Designing a minibinder against a putative ribosomal protein L14

A phenylalanine on a loop near the N-terminus is the most distinctive residue of this site on the putative ribosomal protein L14 from Piroplasmida. The site mixes hydrophobic side chains with exposed backbone and basic residues. The binder is a helical minibinder of 67 residues. All structures and outcomes here come from computation, and none has been measured.

Target sequence: MPLFKKFVEPGRLCLITYGPDAGKLCVIVDIVTNTRILVDGGMITGVERQQIPVTWIKLTDTKITLNRGAKTGTVGKAVKKFDALNAFKQTPLGKKLEIAERRKNLTDFERFKLSVAQKERRRLMREAGAGEA

Starting binder sequence: SRERERAFRRMLRDFYPATQRELRRIRNDYSRSRREREREMGYVRRKHMINVLFYYMEYLEMKRALQ

Predicted complex (target, then binder):
């Protein structure tokens, strides 16, 4: 019965699943109303400090120690201090997200390398052709 | 289903005693002013209610997905 080991609470790392910041991580900073939370990810993912409905998030297993209402800079320092992003990367969700990002970046790099190699090959073929003439 | 609804209610029953213990602790903390105690108790109630809502909404989503 571990359903209640993850709570909506200050210091909880969460994933936004709806709205303009969907797919981004942020930290819960405060509980504003019975339905709205204050989140902040400005120093880690660029999620601006904002109030959102609690139904827009999924909780992660990662929690840091944070005073209620902490400012954006304090949140960023706390995330680094507790190594929260690395801790998240060790979870199944974190690993899945990292693999997808790695594939995207590798594909772009591979296309760049191919382009450079093709330009060098064309140069070498021109030089060989000019030497024969 | 009625069985899943009863399980959710039992889950809340365990969460509610923990919240009541926290409220009692704050209420009896005379190192703080009455206004400070009331502010902190308000926060604890909001935390309780938002977690009830969050997990109830997750329960409803799970129930709908199992139809």
């Amino acid at each position: 019965m571990p359903l209640f080991k993850k709570f909506v609470e200050p210091g909880r790392l969460c994933l936004i699943t709806y709205g303009p910041d969907a797919g981004k991580l942020c930290v819960i900073v405060d509980i504003v109303t019975n339905t709205r939370i204050l989140v902040d990810g400005g120093m880690i993912t660029g999620v601006e400090r904002q109030q959102i409905p609690v139904t827009w998030i999924k909780l992660t297993d990662t929690k840091i120690t944070l005073n209620r209402g902490a400012k954006t800079g304090t949140v960023g320092k706390a995330v680094k201090k507790f190594d929260a992003l690395n801790a998240f990367k060790q979870t199944p969700l974190g690993k899945k997200l990292e693999i997808a990002e790695r594939r995207k970046n590798l594909t772009d790099f591979e296309r760049f390398k191919l382009s450079v190699a093709q330009k060098e090959r064309r140069r070498l073929m021109r030089e060989a052709g000019a030497g024969e003439a | 289903s009625r069985e899943r609804e009863r399980a959710f209610r039992r889950m809340l029953r365990d969460f509610y005693p923990a919240t009541q213990r926290e409220l009692r602790r704050i209420r009896n903390d005379y190192s703080r002013s009455r206004r400070e105690r009331e502010r902190e108790m308000g926060y604890v109630r909001r935390k309780h209610m938002i977690n009830v809502l969050f997990y109830y909404m997750e329960y409803l989503e799970m129930k709908r997905a199992l139809q």

The binder's first helix meets that phenylalanine, Phe4, and its neighbours Leu3 and Phe7. The second helix supplies most of the interface, running from target Arg68 across a hydrophobic patch around Val8, Ile31 and Val54 to Lys58. Each design is made from the running best, initially the starting sequence, and judged against it.

Arginine in place of Tyr55, with valine in place of Glu58, is predicted to be harmless. On the second helix, arginine keeps the tyrosine's contact with target Phe4 and its hydrogen bond to the Lys6 backbone, but drops the bond to Leu3. Valine gives up the salt bridge to target Lys58. These interactions seem dispensable or offset elsewhere, and the running best is unchanged.

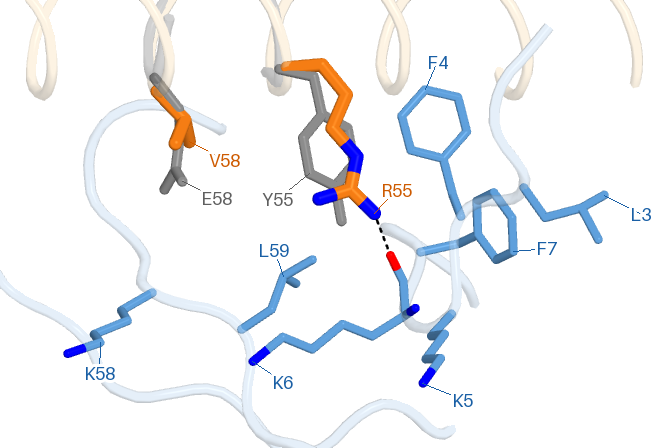
Arginine in place of Tyr55 and valine in place of Glu58 near target Phe4, Lys6 and Lys58, with old side chains gray, new ones orange and target residues blue. Throughout, dashed lines are the polar contacts of just the one model drawn; some don't hold up in repeat predictions, and the text doesn't count them.

Methionine in place of Ile50 and alanine in place of Leu53 are predicted to be harmful. In the middle of the second helix, methionine reaches most of isoleucine's partners but misses target Arg36, while alanine is too short for target Thr35 and Val54. Looser hydrophobic packing is a likely cause, though either substitution could be responsible.

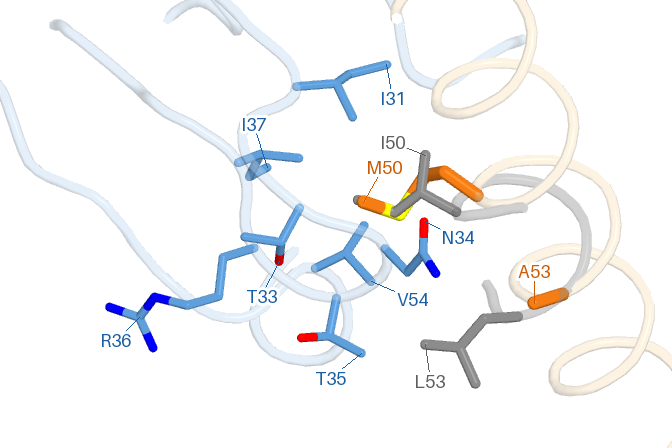
Methionine in place of Ile50 and alanine in place of Leu53, by target Ile31, Thr35, Arg36 and Val54.

Phenylalanine in place of Met11, on the first helix, is predicted to make little difference. Methionine lies against target Leu3 and Phe4, whereas the ring lies against Phe4 and Phe7. This looks like an even trade of hydrophobic partners, and the starting sequence remains the running best.

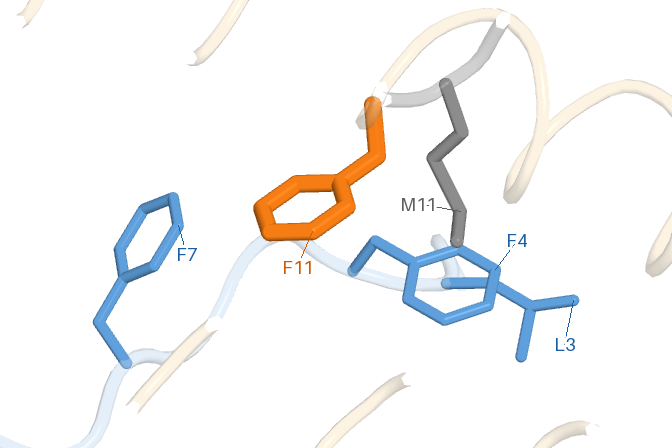
Phenylalanine in place of Met11, beside target Leu3, Phe4 and Phe7.

With arginine in place of Tyr16, the predicted effect is neutral. Neither side chain makes lasting contact with the target from this first-helix position, which probably explains why adding a charge matters so little. The substitution is not kept.

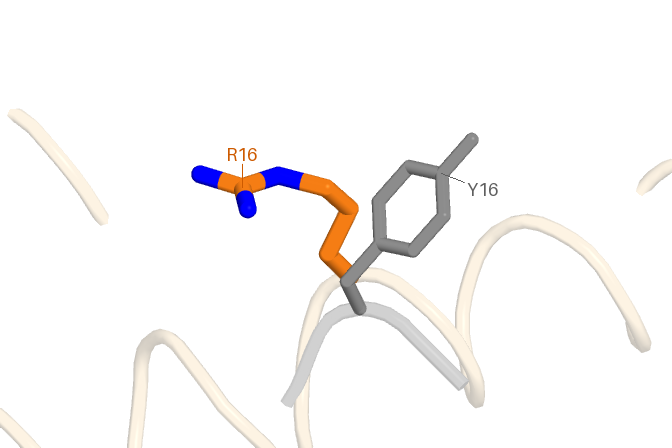
Arginine in place of Tyr16, with no target residue near enough to draw.

Glutamine in place of Tyr55 is predicted to be helpful. The slimmer side chain still touches target Phe4 and hydrogen bonds to the Lys6 backbone, although the bond to Leu3 goes. Binder Ala7 and Phe8 now reach target Phe4, so removing the bulky ring may let the first helix settle closer. Farther along, binder Arg46 gains a bond to the target's Val32 backbone, and binder Lys47 loses its salt bridge to Glu9. This design becomes the running best.

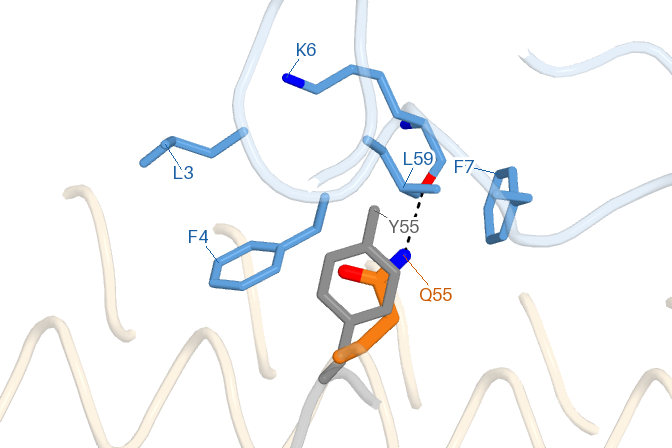
Glutamine in place of Tyr55, near target Leu3, Phe4, Lys6 and Phe7.

Combining glutamate in place of Gly42 with asparagine in place of Gln55 is predicted to be harmful. Position 42 has no stable target partner either way. Asparagine, a methylene shorter than glutamine, still touches target Phe4 but no longer bonds to the Lys6 backbone. Binder Ala7 and Tyr59 also leave Phe4, and binder Met62 leaves Leu3. The losses point toward position 55, without excluding a cost from the glutamate.

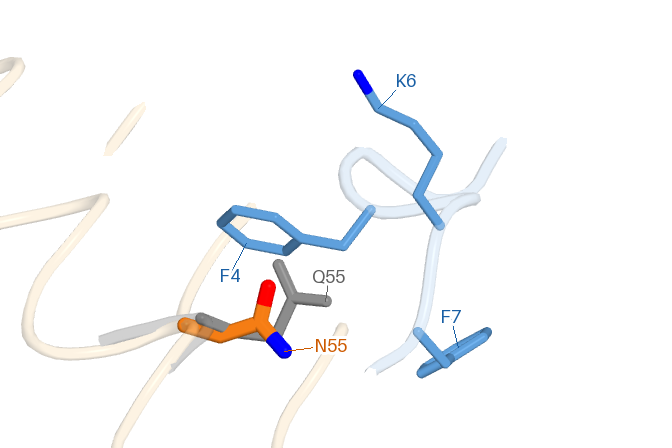
Asparagine in place of Gln55, near target Phe4, Lys6 and Phe7.

Methionine in place of Ile50, together with leucine in place of Asn51, is predicted to be very harmful. The binder cannot be placed reliably on the target, so there are no new contacts to interpret. In the running best, Ile50 sits in the central hydrophobic patch and Asn51 hydrogen bonds to the target's Val8 backbone. A leucine side chain cannot make that bond, which may be part of the problem.

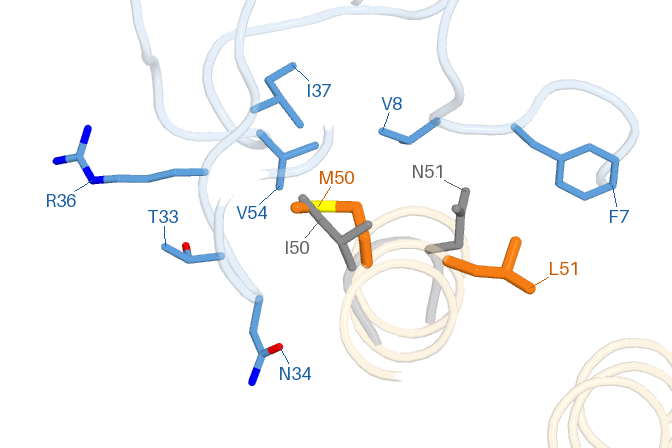
Methionine in place of Ile50 and leucine in place of Asn51, with target Phe7, Val8, Asn34 and Val54.

For tryptophan in place of Phe8 and valine in place of Ile50, the predicted effect is harmful. The larger ring on the first helix fails to keep phenylalanine's contact with target Phe4, and binder Ala7 and Tyr59 lose theirs too. Valine retains most of the central contacts but falls short of target Arg36. A regained salt bridge from binder Glu58 to target Lys58 apparently does not compensate.

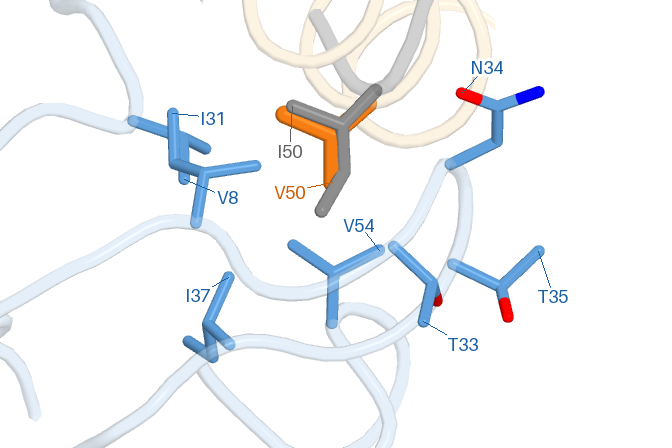
Valine in place of Ile50, among target Val8, Ile31, Asn34, Thr35 and Val54.

Phenylalanine in place of Met49 and leucine in place of Phe54 are predicted to be a harmful pair. Position 49 rests against target Asn34 as before. Leucine keeps target Val54 and Leu59 but loses Val8 and Ile57, suggesting that it underfills the space the ring spans. Binder Gln55 also loses its bond to the target's Lys6 backbone.

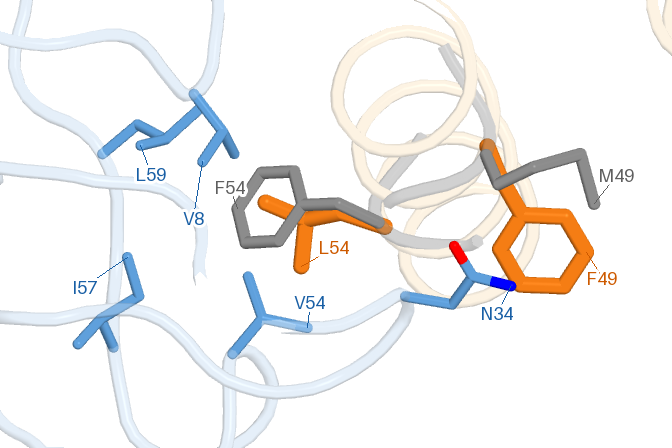
Leucine in place of Phe54 and phenylalanine in place of Met49, with target Val8, Asn34, Val54, Ile57 and Leu59.

On its own, leucine in place of Met49 is predicted to be harmless. It touches target Asn34 just as methionine does, so that contact does not seem to need methionine in particular. The running best keeps Met49.

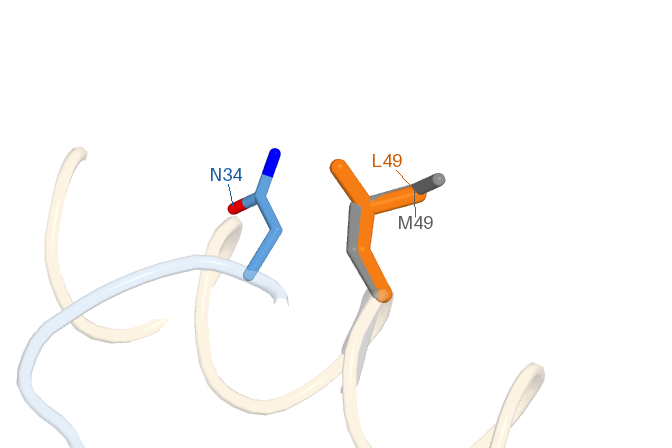
Leucine in place of Met49, beside target Asn34.

Asparagine in place of Tyr43 and arginine in place of Ile50 are predicted to be severely harmful, and the modelled complex is too uncertain to read. The substitutions remove a ring that lies against target Ile31 and Arg68 and put a charge where isoleucine meets the hydrophobic patch. Burying arginine there would probably be costly, but its effect is not isolated.

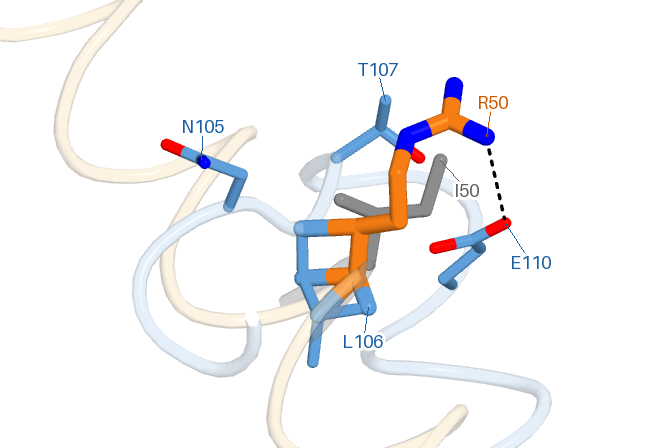
Arginine in place of Ile50, with the old binder laid onto the new pose near target Asn105, Leu106, Thr107 and Glu110.

Pairing methionine in place of Arg46 with proline in place of Glu58 is predicted to be very harmful. Methionine lies along target Ile31, Val32 and Thr33 but cannot supply arginine's hydrogen bonds to the backbone. Glu58 only grazes target Phe4, so proline forfeits little direct contact. However, proline lacks the amide hydrogen a helix relies on and may distort the second helix.

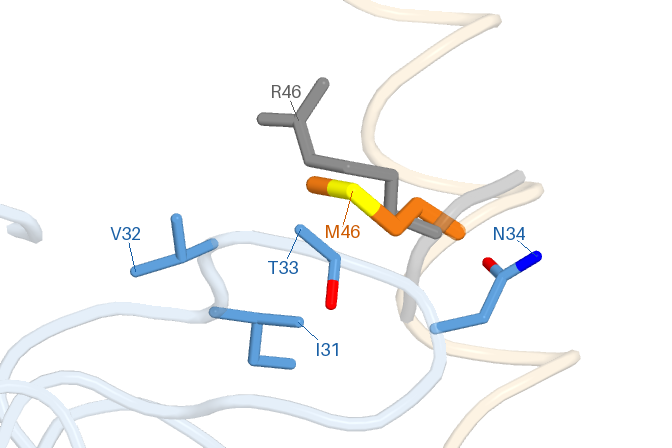
Methionine in place of Arg46, along target Ile31, Val32, Thr33 and Asn34.

With glutamate in place of Tyr43 and histidine in place of Arg46, the predicted effect is strongly harmful. Glutamate forms a salt bridge with target Arg68, but binder Glu40 loses its own bridge to that residue, and the tyrosine's contact with target Ile31 disappears. Histidine keeps the bond to the target's Val32 backbone but not the one to Ile31. The design seems to weaken its hold around Ile31 while merely relocating a charge pair.

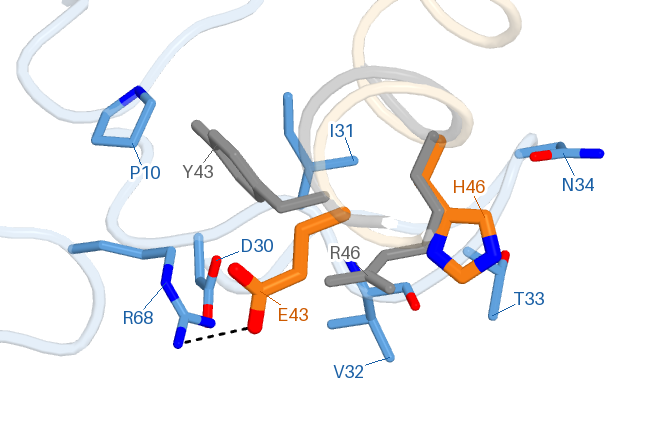
Histidine in place of Arg46 and glutamate in place of Tyr43, near target Ile31, Val32, Thr33 and Arg68.

Glutamine in place of Met49, along with valine in place of Gln55, is predicted to be harmful. The contacts with target Asn34 and Phe4 both survive, but valine cannot hydrogen bond to the Lys6 backbone. Its beta-branched side chain also suits a helix less well. Either feature could contribute, as could the added polarity at position 49.

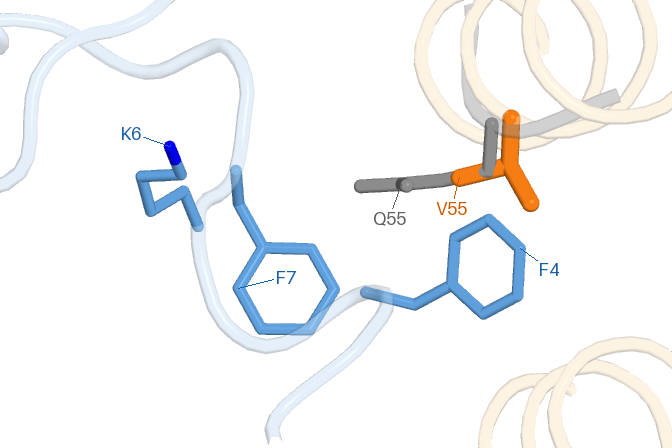
Valine in place of Gln55, near target Phe4, Lys6 and Phe7.

Proline in place of Glu58 and leucine in place of Tyr59 are predicted to be very harmful. Neither new residue stays in contact with the target. Target Phe4 loses the tyrosine as well as binder Ala7 and Phe8, and target Phe7 loses binder Phe15. Losses spread over both helices would fit a distortion caused by proline, though the missing ring may also matter.

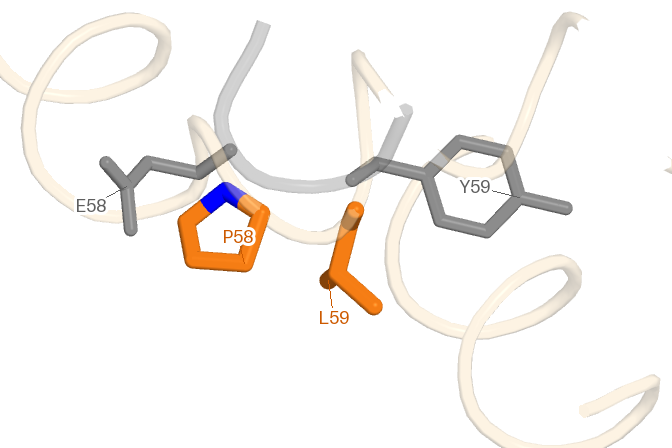
Leucine in place of Tyr59 and proline in place of Glu58, with the old binder laid onto the new pose and no target residue near enough to draw.

Tryptophan in place of Asn51 is predicted to be strongly harmful by itself. Asparagine fits against target Phe7 and Val8 and hydrogen bonds to the Val8 backbone. Tryptophan touches Phe4 and Phe7 instead, losing Val8 entirely, while binder Ala7 and Phe8 come away from Phe4. The position appears to suit a small polar group much better than extra aromatic surface.

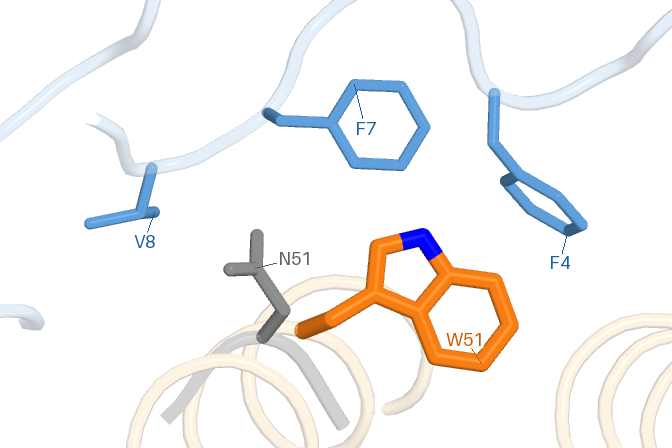
Tryptophan in place of Asn51, beside target Phe4, Phe7 and Val8.

Asparagine in place of Arg46, with leucine in place of Gln55, is predicted to be harmless. Asparagine bonds to the target backbone at Asn34 instead of Ile31 and Val32. Leucine gives up the Lys6 bond but touches target Phe7 as well as Phe4, and binder Glu58 gains a bond to the Phe4 backbone. These gains may balance the losses, which include some of binder Ile50's packing. Neither substitution is carried forward.

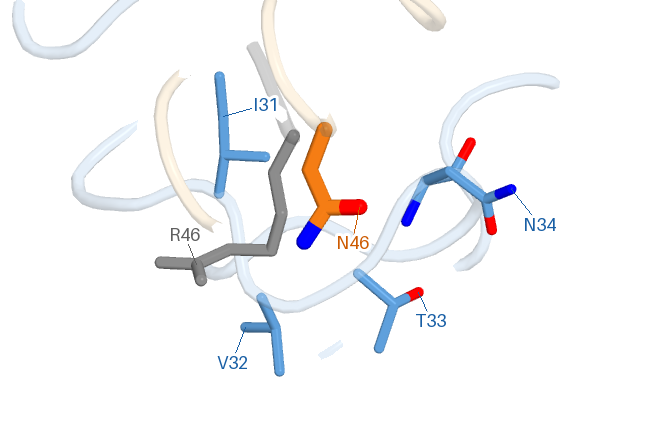
Asparagine in place of Arg46, along target Ile31, Val32, Thr33 and Asn34.

Putting methionine in place of both Asn51 and Gln55 is predicted to be severely harmful. The methionines preserve contact with target Phe7, Val8 and Phe4, but the hydrogen bonds to the Val8 and Lys6 backbone are gone. Since the preceding design tolerates a nonpolar residue at position 55, losing Asn51 is the likelier cause.

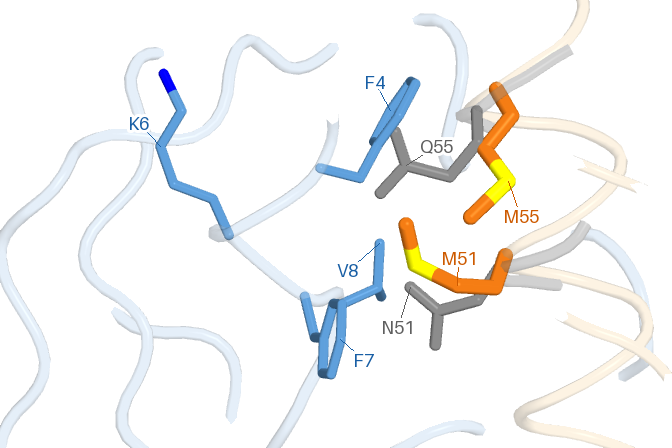
Methionine in place of both Asn51 and Gln55, near target Phe4, Lys6, Phe7 and Val8.

Leucine in place of Arg4 and phenylalanine in place of Met11 are predicted to be helpful. On the first helix, position 4 switches from target Leu3 to Phe4, and the ring at position 11 reaches both Phe4 and Phe7, where methionine meets only Phe4. Binder Glu58 and Glu61 also gain salt bridges to target Lys58. A fuller hydrophobic cluster is a plausible explanation. Phenylalanine alone is neutral in the starting sequence, so the gain could come from leucine, from the pair, or from their combination with Gln55. Both substitutions are kept.

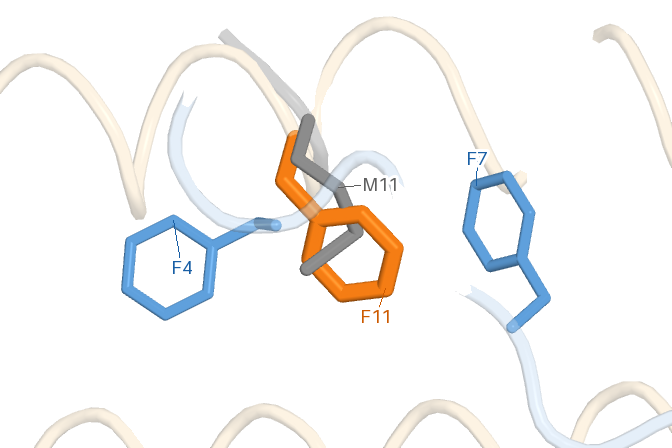
Phenylalanine in place of Met11, against target Phe4 and Phe7.

That design is the best overall. It carries leucine in place of Arg4, phenylalanine in place of Met11 and glutamine in place of Tyr55, and it is predicted to be far better than the start, with a confidently modelled interface.

Final binder sequence: SRELERAFRRFLRDFYPATQRELRRIRNDYSRSRREREREMGYVRRKHMINVLFQYMEYLEMKRALQ

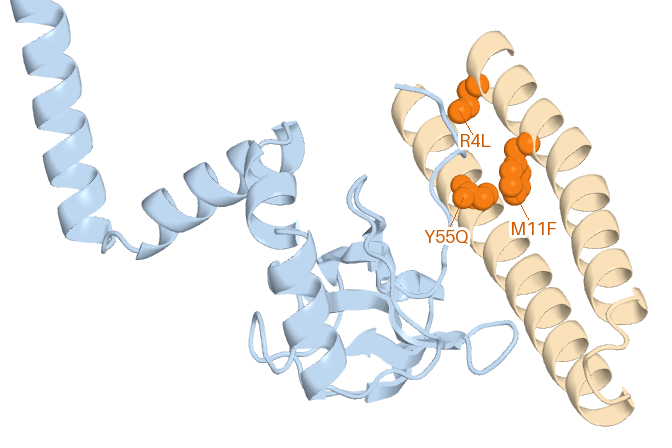
The whole final complex, with the target pale blue, the binder pale orange and the side chains that differ from the start as orange spheres.

For this target, the predictions favor a helix that combines hydrophobic packing with hydrogen bonds to exposed backbone. At its centre, binder Ile50 and Phe54 cover the patch around target Val8 and Val54, and the small amide of binder Asn51 bonds to the Val8 backbone. Around target Phe4 and Phe7, they favor a nonpolar cluster of binder Leu4, Ala7, Phe8, Phe11, Phe15 and Tyr59, with glutamine preferred to tyrosine at position 55. Near target Ile31, the favored designs keep a ring at binder position 43 and a hydrogen bond donor at 46, while binder glutamates pair with target Arg68 and Lys58 at either end of the site.

The predictions leave some freedom at binder position 16 and accept leucine at 49. They argue most directly against a bulky replacement for Asn51. On the evidence of paired substitutions, they also disfavor other nonpolar residues at 51, replacing Ile50, shrinking Leu53 or Phe54, removing the Tyr43 ring, and putting proline in the second helix.